The target here is YlxQ from Bacillota, annotated as a putative ribosomal protein, and the sequence shown may be just one domain of it. The binder is a nanobody. Both chains are numbered sequentially from their first residue, so the nanobody numbers don't follow an antibody scheme.

Target sequence: MTPNKILSLLGMAQKAGKISGGAFQVEQSVKSKKARLVIISEDMSERSAKQYKDMCSYHKVPLVKYGDMESLGHAIGKEYRAAVAVNDAGFAESLLKLINASDNGGSRING

The site is a mixed surface. P62, L63, V64, A89, A92 and L96 give it a greasy centre. Around that sit positive charge (R36, K53, K60), negative charge (E93, D103) and polar side chains (S57, N100, N104). A good binder therefore has to cover hydrophobic ground and also satisfy polar groups.

Starting nanobody: QVQLVESGGGLVQPGRSLRLSCAASGYTLRYLYVAWYRQAPGKQRELVASIDQFGTTKYADSVKGRFTISRDNGKNTVYLQMNSLKPEDTAVYYCNVYYPDYWGQGTQVTVSS

Backbone model:
């Protein structure tokens, strides 16, 4: 797998202690207002993705779809992760810029 | 460095329309919750309309049916279309991004004969 800037930056955020990984930890981070960005895998089921969409919409936290469970997990030193929360404004801002530059995520969310 | 710049304000007669723009630089609005607030002299700032990243909108009761918030991610801009303007809509209108709480400088809207 070719390394990329988004997954590399996510790994750096994990090393800095700024990532909550997994469904429960992400939910806690969003509800406690620590999350600045939530990333969910593109291979997540539609039902699960809707739950994250509703939660992030209610709490006004940015939500993006990126990668898959294996790539997200690997980026943070785990095998599989369907969802991660980025708990730092600087990392979140940088990740959003990279994701927006590389992708047409608005089209997917609209679809 | 994020900057939000409001434009489109002005002096108009009652019943006319204005379209406000909130353009962002240094940050993408695509994934953000964006709102318009307004503040009349001597009053607290109040929410007028909001739009989330999924296109879900909310409106203050006083503007429902007259104002429409919309988003153009290609231009990194959020709009407030204000129809059937009334003197009580006179205020400074501010664009706000929720997390990380950015505010624009405001644009004056005056509705008067």
């Amino acid at each position: 797998m070719t390394p990329n800037k988004i997954l590399s930056l996510l790994g750096m955020a994990q090393k800095a202690g700024k990532i909550s990984g997994g469904a429960f930890q992400v939910e806690q981070s969003v509800k406690s207002k620590k999350a600045r960005l939530v990333i969910i895998s593109e291979d997540m089921s539609e039902r699960s993705a809707k739950q994250y969409k509703d939660m992030c919409s209610y709490h006004k936290v940015p939500l993006v779809k990126y990668g898959d469970m294996e790539s997200l997990g690997h980026a943070i030193g785990k095998e599989y992760r369907a969802a991660v929360a980025v708990n730092d404004a600087g990392f979140a801002e940088s990740l959003l810029k990279l994701i927006n530059a590389s992708d047409n995520g608005g089209s997917r969310i609209n679809g | 460095q994020v900057q939000l710049v409001e434009s489109g304000g002005g002096l108009v007669q009652p019943g006319r329309s204005l379209r406000l723009s909130c353009a962002a630089s240094g940050y993408t609005l695509r994934y953000l919750y964006v709102a318009w607030y307004r503040q009349a002299p001597g009053k607290q700032r109040e929410l007028v309309a909001s739009i989330d990243q999924f296109g879900t909108t909310k409106y203050a009761d006083s503007v429902k049916g007259r104002f429409t918030i919309s988003r153009d991610n290609g231009k990194n801009t959020v709009y407030l279309q204000m129809n059937s303007l009334k003197p009580e809509d006179t205020a400074v209108y501010y664009c706000n991004v929720y997390y990380p709480d950015y505010w624009g400088q405001g644009t004056q809207v005056t509705v008067s004969s």

In the starting model, CDR1 lays Y27 against the target's E93, T28 against N100, Y31 against V64, L96 and N100, L32 against P62, and Y33 against K60. In CDR2, D52 hydrogen-bonds to S57, the side chain of Q53 hydrogen-bonds to the backbone of L63 while also touching that residue, and F54 covers K53, S57 and L63. In CDR3, Y98 rests on K60. Everything below, structures and outcomes alike, is computed from a structural model; the effects are plausible, but nobody has measured them.

Each mutant is one change to the parent sequence, meaning the best design so far.

The first mutant carries Y31→G. Modelled in complex with the target, it is seemingly a much weaker binder, so the parent sequence stays as it is. Y31 sits in CDR1 and touches V64, L96 and N100 on the target. Glycine has no side chain to replace any of that, and the model no longer settles on a trustworthy placement for the complex. The likely reason is the loss of a large side chain over the greasy centre.

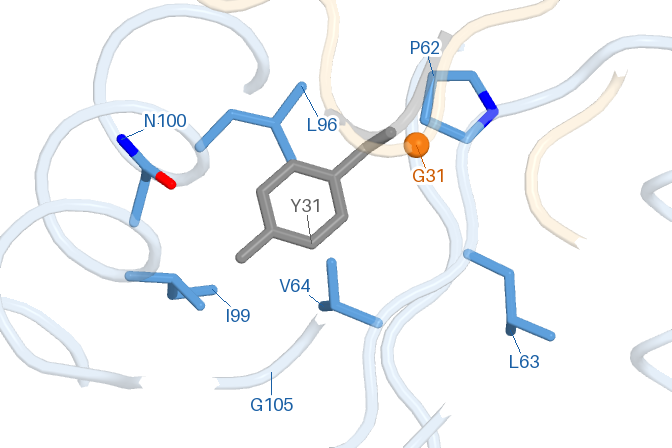
Y31→G laid onto the earlier design's pose, near target residues P62, L63, V64, L96, I99, N100 and G105; the old side chain is gray, the new one orange and the target's residues blue. Throughout, dashed lines are the polar contacts of just the one model drawn; a bond that most other predictions lack is treated as absent in the text.

Next is Y99→V, in CDR3. Should this mutation be made, recognition of the target is predicted to deteriorate, and the parent sequence is kept. The odd part is that Y99 has only a marginal contact with the target's R36, while V99 touches both R36 and P62. On contacts alone the valine looks at least as good, so they don't explain the result.

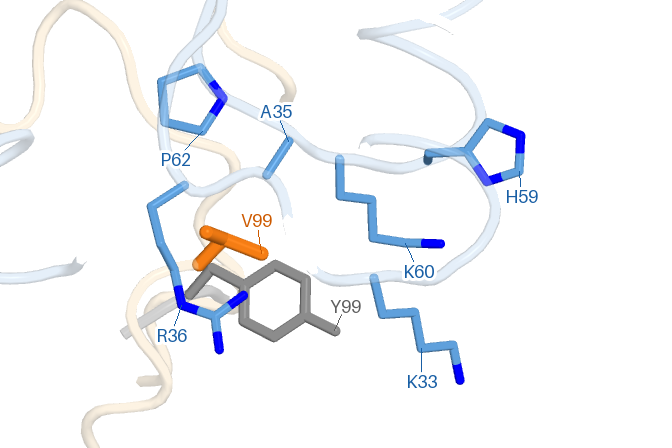
Y99→V in CDR3, with target residues K33, A35, R36, H59, K60 and P62.

Now Y98→W, one position earlier in CDR3. Evaluated in the model, this mutation is predicted to hurt binding badly, and it is not carried forward. Y98 rests on the target's K60. Tryptophan is also aromatic, so it could in principle do the same, but the model gives no dependable arrangement for this mutant. The extra bulk may not fit, though without a reliable pose that remains a guess.

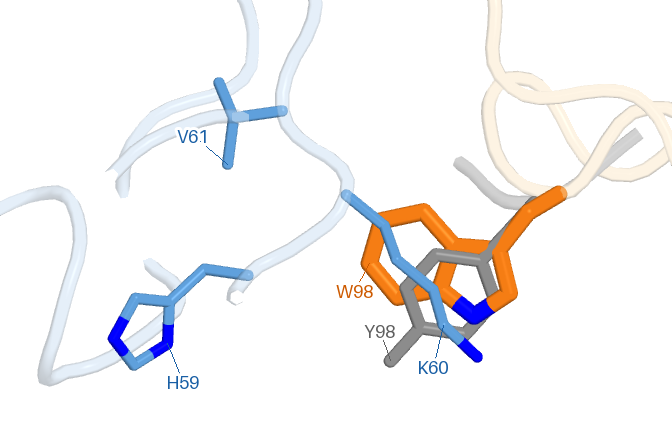
Y98→W in CDR3, with target residues H59, K60 and V61.

Then P100→Y, also in CDR3. This mutant is predicted to gain a great deal of affinity for the target, and it becomes the new parent sequence. P100 makes no lasting contact with the target, whereas Y100 reaches E93. The neighbouring Y99 changes too: its side chain now hydrogen-bonds to the backbone of R36, and it touches P62. Y27 loses its contact with E93 in exchange. A plausible reading is that a large aromatic side chain puts an idle position to work.

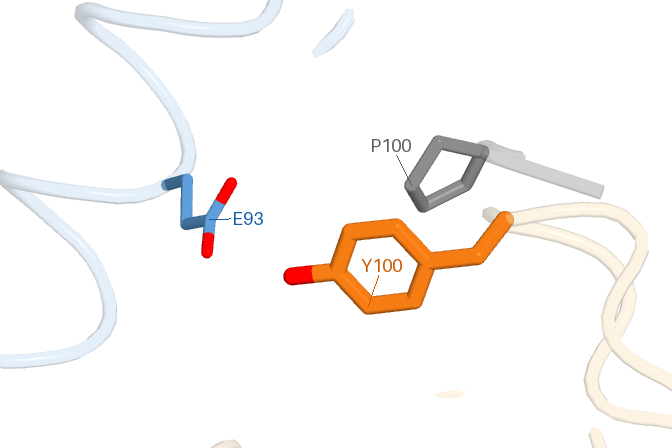
P100→Y in CDR3, with target residue E93.

R30→N goes back to CDR1. Modelled with the target, this mutant is seemingly a much weaker binder, so the parent sequence stands. In the parent, R30 hydrogen-bonds to N100 and N104 on the target. N30 is still polar but holds no steady contact at all. Asparagine is much shorter than arginine, so it probably can't reach the same partners.

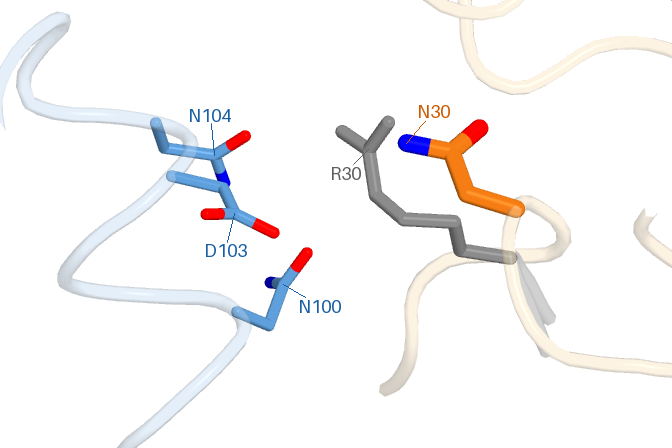
R30→N in CDR1, with target residues N100, D103 and N104.

Y99→M revisits position 99, this time with Y100 beside it. Should this mutation be made, recognition of the target is predicted to improve, and the mutant becomes the new parent sequence. Y99 makes hydrogen bonds with R36 through both its backbone and its side chain, and it touches R36 and P62. M99 gives up those hydrogen bonds but covers R36, V61 and P62. Meanwhile Y100 gains a side-chain hydrogen bond to the backbone of R36, plus contacts with R36 and A89. Methionine's greasy side chain probably suits V61 and P62, but the gain may owe as much to Y100's new contacts.

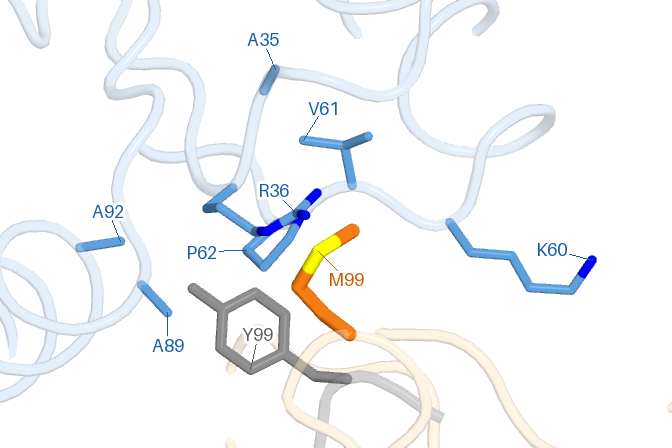
Y99→M in CDR3, with target residues A35, R36, K60, V61, P62, A89 and A92.

Y31→Q tests the CDR1 tyrosine again. Evaluated in the model, this mutation is predicted to neither help nor hurt binding noticeably, and the parent sequence is retained. Y31 touches V64, L96 and N100 and hydrogen-bonds to D103. Q31 keeps V64 and L96 and hydrogen-bonds to N100 instead, while Y100 loses its contact with R36. Glutamine is polar yet long enough to cover some greasy surface, which may be why it holds up where glycine doesn't.

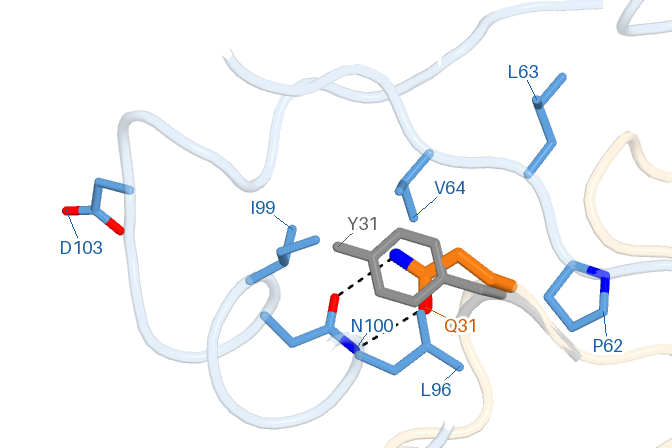
Y31→Q in CDR1, with target residues P62, L63, V64, L96, I99, N100 and D103.

Y27→G is at the start of CDR1. This mutant is predicted to gain affinity for the target, and it becomes the new parent sequence. Y27 lies against E93, and G27 has no steady contact with the target, so the contacts show a loss and don't explain the improvement. One possibility is that the tyrosine is simply dispensable here, since CDR3 also reaches E93.

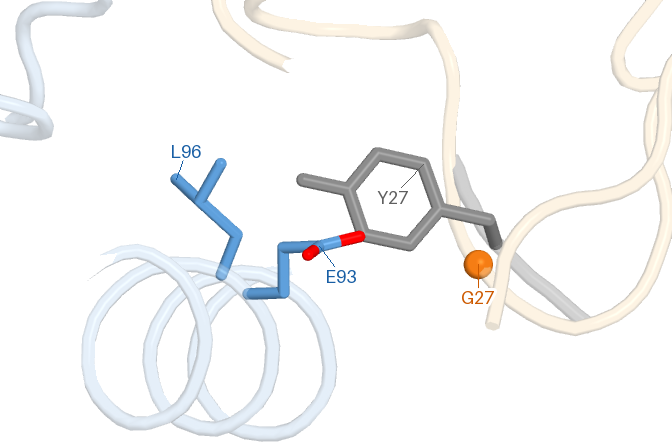
Y27→G in CDR1, with target residues E93 and L96.

Q53→F moves to CDR2. Modelled in complex with the target, this mutant is seemingly a far weaker binder, so the parent sequence stays. The side chain of Q53 hydrogen-bonds to the backbone of L63 and also touches L63. F53 touches more of the target, namely C56, S57, P62 and L63, but it can't make that hydrogen bond. The extra greasy contact apparently doesn't pay for the missing polar one.

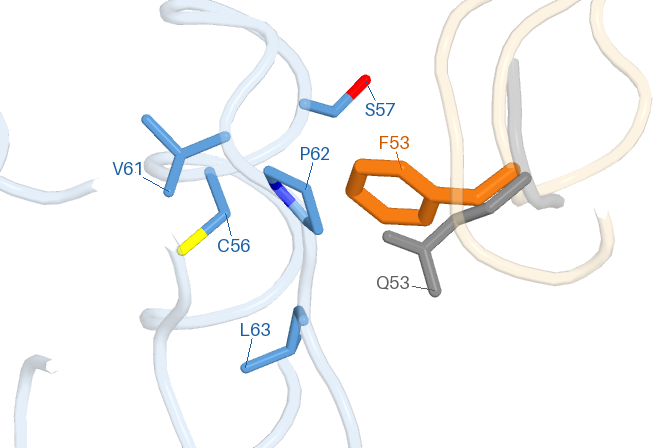
Q53→F in CDR2, with target residues C56, S57, V61, P62 and L63.

Y102→T is near the end of CDR3. Should this mutation be made, recognition of the target is predicted to deteriorate, and the parent sequence is unchanged. Y102 both hydrogen-bonds to E93 and lies against it. T102 keeps a hydroxyl group but makes no steady contact, and Y100 loses A92 and L96 as well. Threonine is probably too small to stand in for tyrosine.

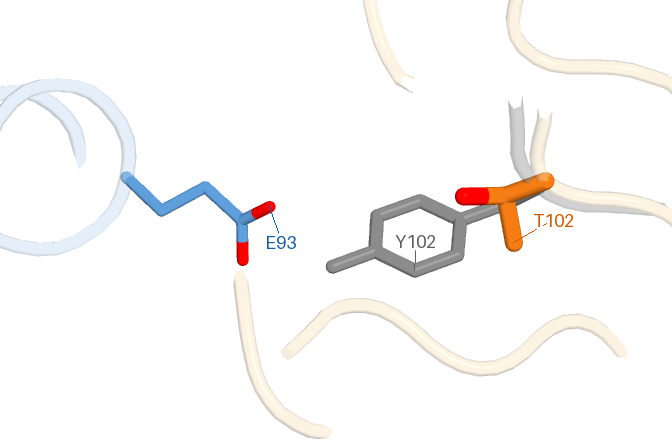
Y102→T in CDR3, with target residue E93.

F54→G strips a CDR2 side chain. Evaluated in the model, this mutation is predicted to hurt binding severely, and it is dropped. F54 covers K53 and S57 on the target. With glycine there, the model finds no placement it can stand behind. Losing a big aromatic side chain from this edge of the site is the likely cause.

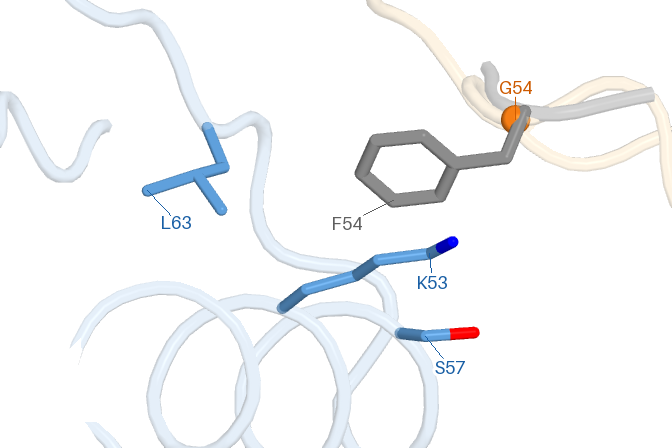
F54→G laid onto the earlier design's pose, with target residues K53, S57 and L63.

Q53→L tries a greasy side chain closer to glutamine in size. This mutant is predicted to lose a great deal of affinity for the target, and the parent sequence is kept. L53 touches P62 and L63 but loses the hydrogen bond to the L63 backbone. R30 even picks up a salt bridge with D103, which evidently isn't enough to compensate. As with phenylalanine, the missing hydrogen bond is the likely problem.

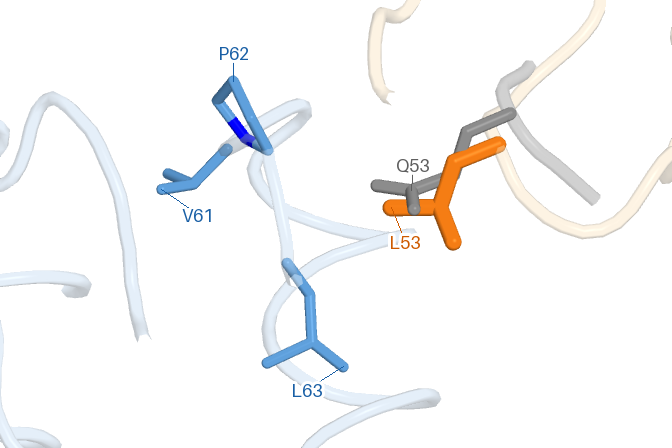
Q53→L in CDR2, with target residues V61, P62 and L63.

Q53→V goes smaller still. Modelled with the target, this mutant is seemingly a much weaker binder, and the parent sequence stands. V53 makes only faint contact with V61 and P62, so both the hydrogen bond and the contact with L63 are gone. Y100 also loses L96. Valine is shorter than glutamine and can't hydrogen-bond through its side chain, which probably costs it twice.

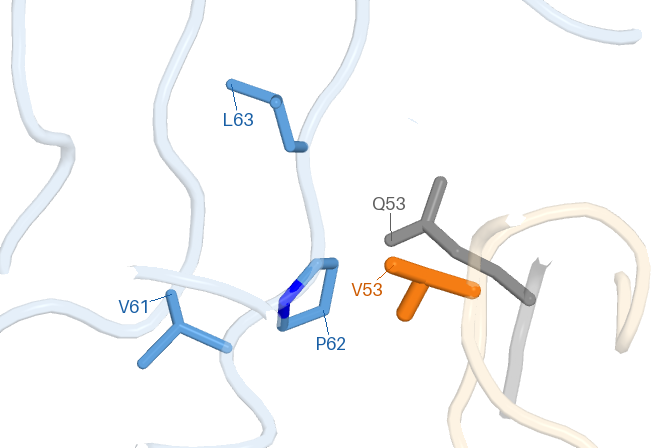
Q53→V in CDR2, with target residues V61, P62 and L63.

Y102→S puts another small hydroxyl residue at position 102. Should this mutation be made, recognition of the target is predicted to deteriorate, so the parent sequence stays. S102 has no steady contact with the target, and both of Y102's interactions with E93 disappear. The backbone of Q1, at the nanobody's N-terminus, forms a new hydrogen bond to E93, but that doesn't rescue the mutant. As with threonine, the side chain is probably too small.

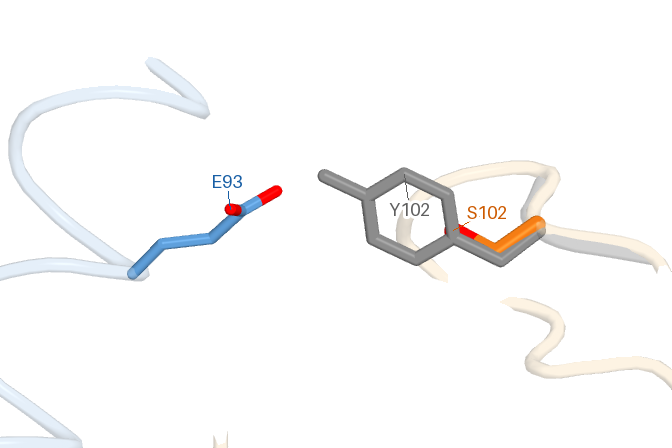
Y102→S in CDR3, with target residue E93.

L32→G empties a position in CDR1. Evaluated in the model, this mutation is predicted to hurt binding badly, and it isn't carried forward. L32 sits against the target's P62, a greasy side chain on a greasy surface. G32 makes no steady contact. The lost hydrophobic contact is the simplest explanation, although glycine could also loosen the loop.

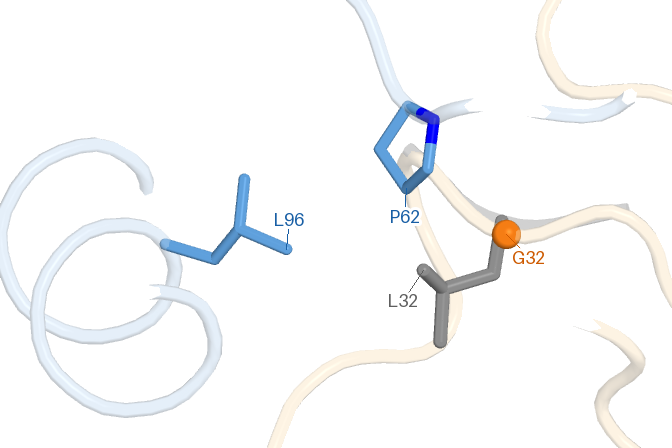
L32→G in CDR1, with target residues P62 and L96.

M99→Y restores the original tyrosine in the current background. This mutant is predicted to lose a great deal of affinity for the target, and the parent sequence keeps M99. Y99 regains a backbone hydrogen bond to R36 and still touches R36 and V61, but contact with P62 is gone, and Y100 loses L96. Reduced hydrophobic contact may outweigh the regained hydrogen bond.

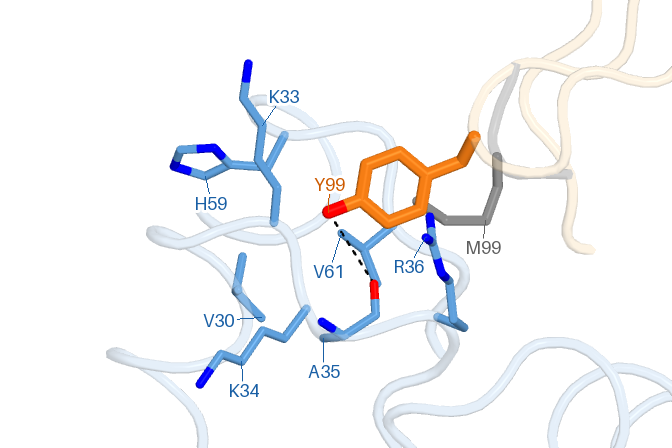
M99→Y in CDR3, with target residues V30, K33, K34, A35, R36, H59 and V61.

Y100→W swaps one large aromatic for another. Modelled in complex with the target, this mutant is seemingly a weaker binder, so the parent sequence is kept. W100 touches everything Y100 does: R36, A89, A92, E93 and L96. What it lacks is the side-chain hydrogen bond to the backbone of R36, and that is the likeliest reason for the drop.

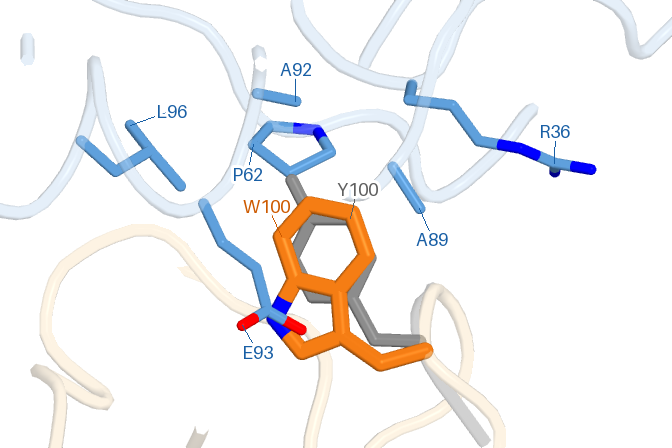
Y100→W in CDR3, with target residues R36, P62, A89, A92, E93 and L96.

Y33→L is in CDR1. Should this mutation be made, recognition of the target is predicted to deteriorate sharply, and the parent sequence stays. L33 still touches K60, just as Y33 does, but the whole pose shifts. The listed contact therefore doesn't account for the loss. An aromatic ring may simply suit a positively charged lysine better than leucine does.

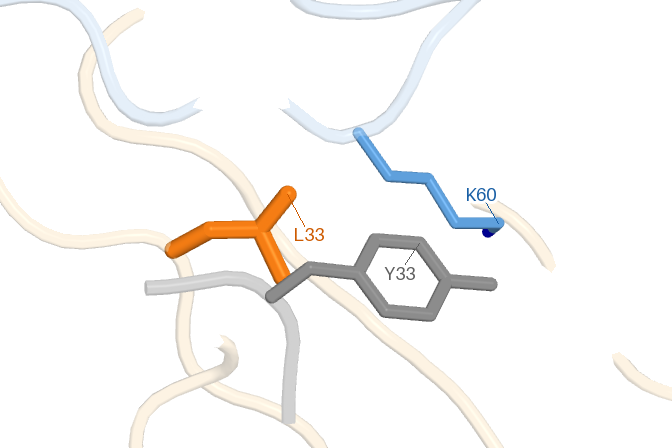
Y33→L in CDR1, with target residue K60.

The overall best is thus the starting nanobody with P100→Y + Y99→M + Y27→G, predicted to bind far better than the starting design.

Final nanobody: QVQLVESGGGLVQPGRSLRLSCAASGGTLRYLYVAWYRQAPGKQRELVASIDQFGTTKYADSVKGRFTISRDNGKNTVYLQMNSLKPEDTAVYYCNVYMYDYWGQGTQVTVSS

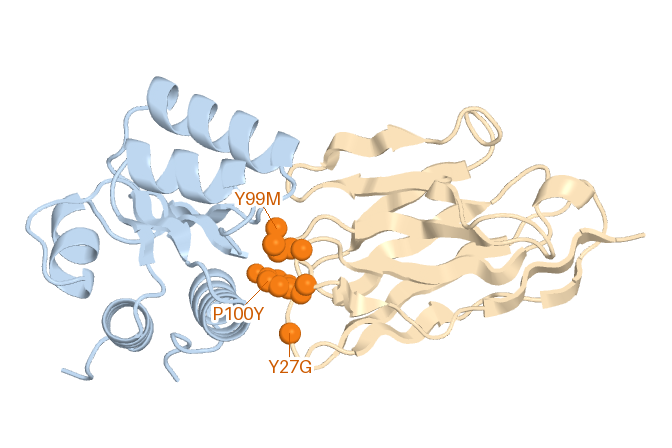
The whole final complex, with the target in pale blue, the binder in pale orange and the side chains that differ from the start as orange spheres.

So what does this target want from a binder? In CDR3, the predictions favor a large aromatic side chain that can also hydrogen-bond at position 100, where tyrosine covers R36, A89, A92, E93 and L96, and tryptophan does less well. They favor tyrosine at 102 to meet E93, and threonine or serine looks too small. At 99, methionine over R36, V61 and P62 is preferred to tyrosine when Y100 is present; valine was only tried before Y100 arrived, so that comparison is looser. Y98 on K60 is best left alone, at least as far as tryptophan goes.

In CDR2, the predictions favor keeping glutamine at 53 for its hydrogen bond to the L63 backbone, since phenylalanine, leucine and valine all fall far short. F54 should keep its bulk over K53 and S57, though only glycine was tested there.

In CDR1, they favor the long, positively charged R30 near N100, a greasy residue such as L32 against P62, and an aromatic at 33 beside K60. Position 31 needs a side chain with some reach, and tyrosine and glutamine look interchangeable. Position 27 can be glycine, for reasons the contacts don't reveal.

What to avoid is emptying positions 31, 32 or 54, or trading a hydrogen bond for more greasy contact at 53 or 100. More contact doesn't reliably mean tighter predicted binding on this surface.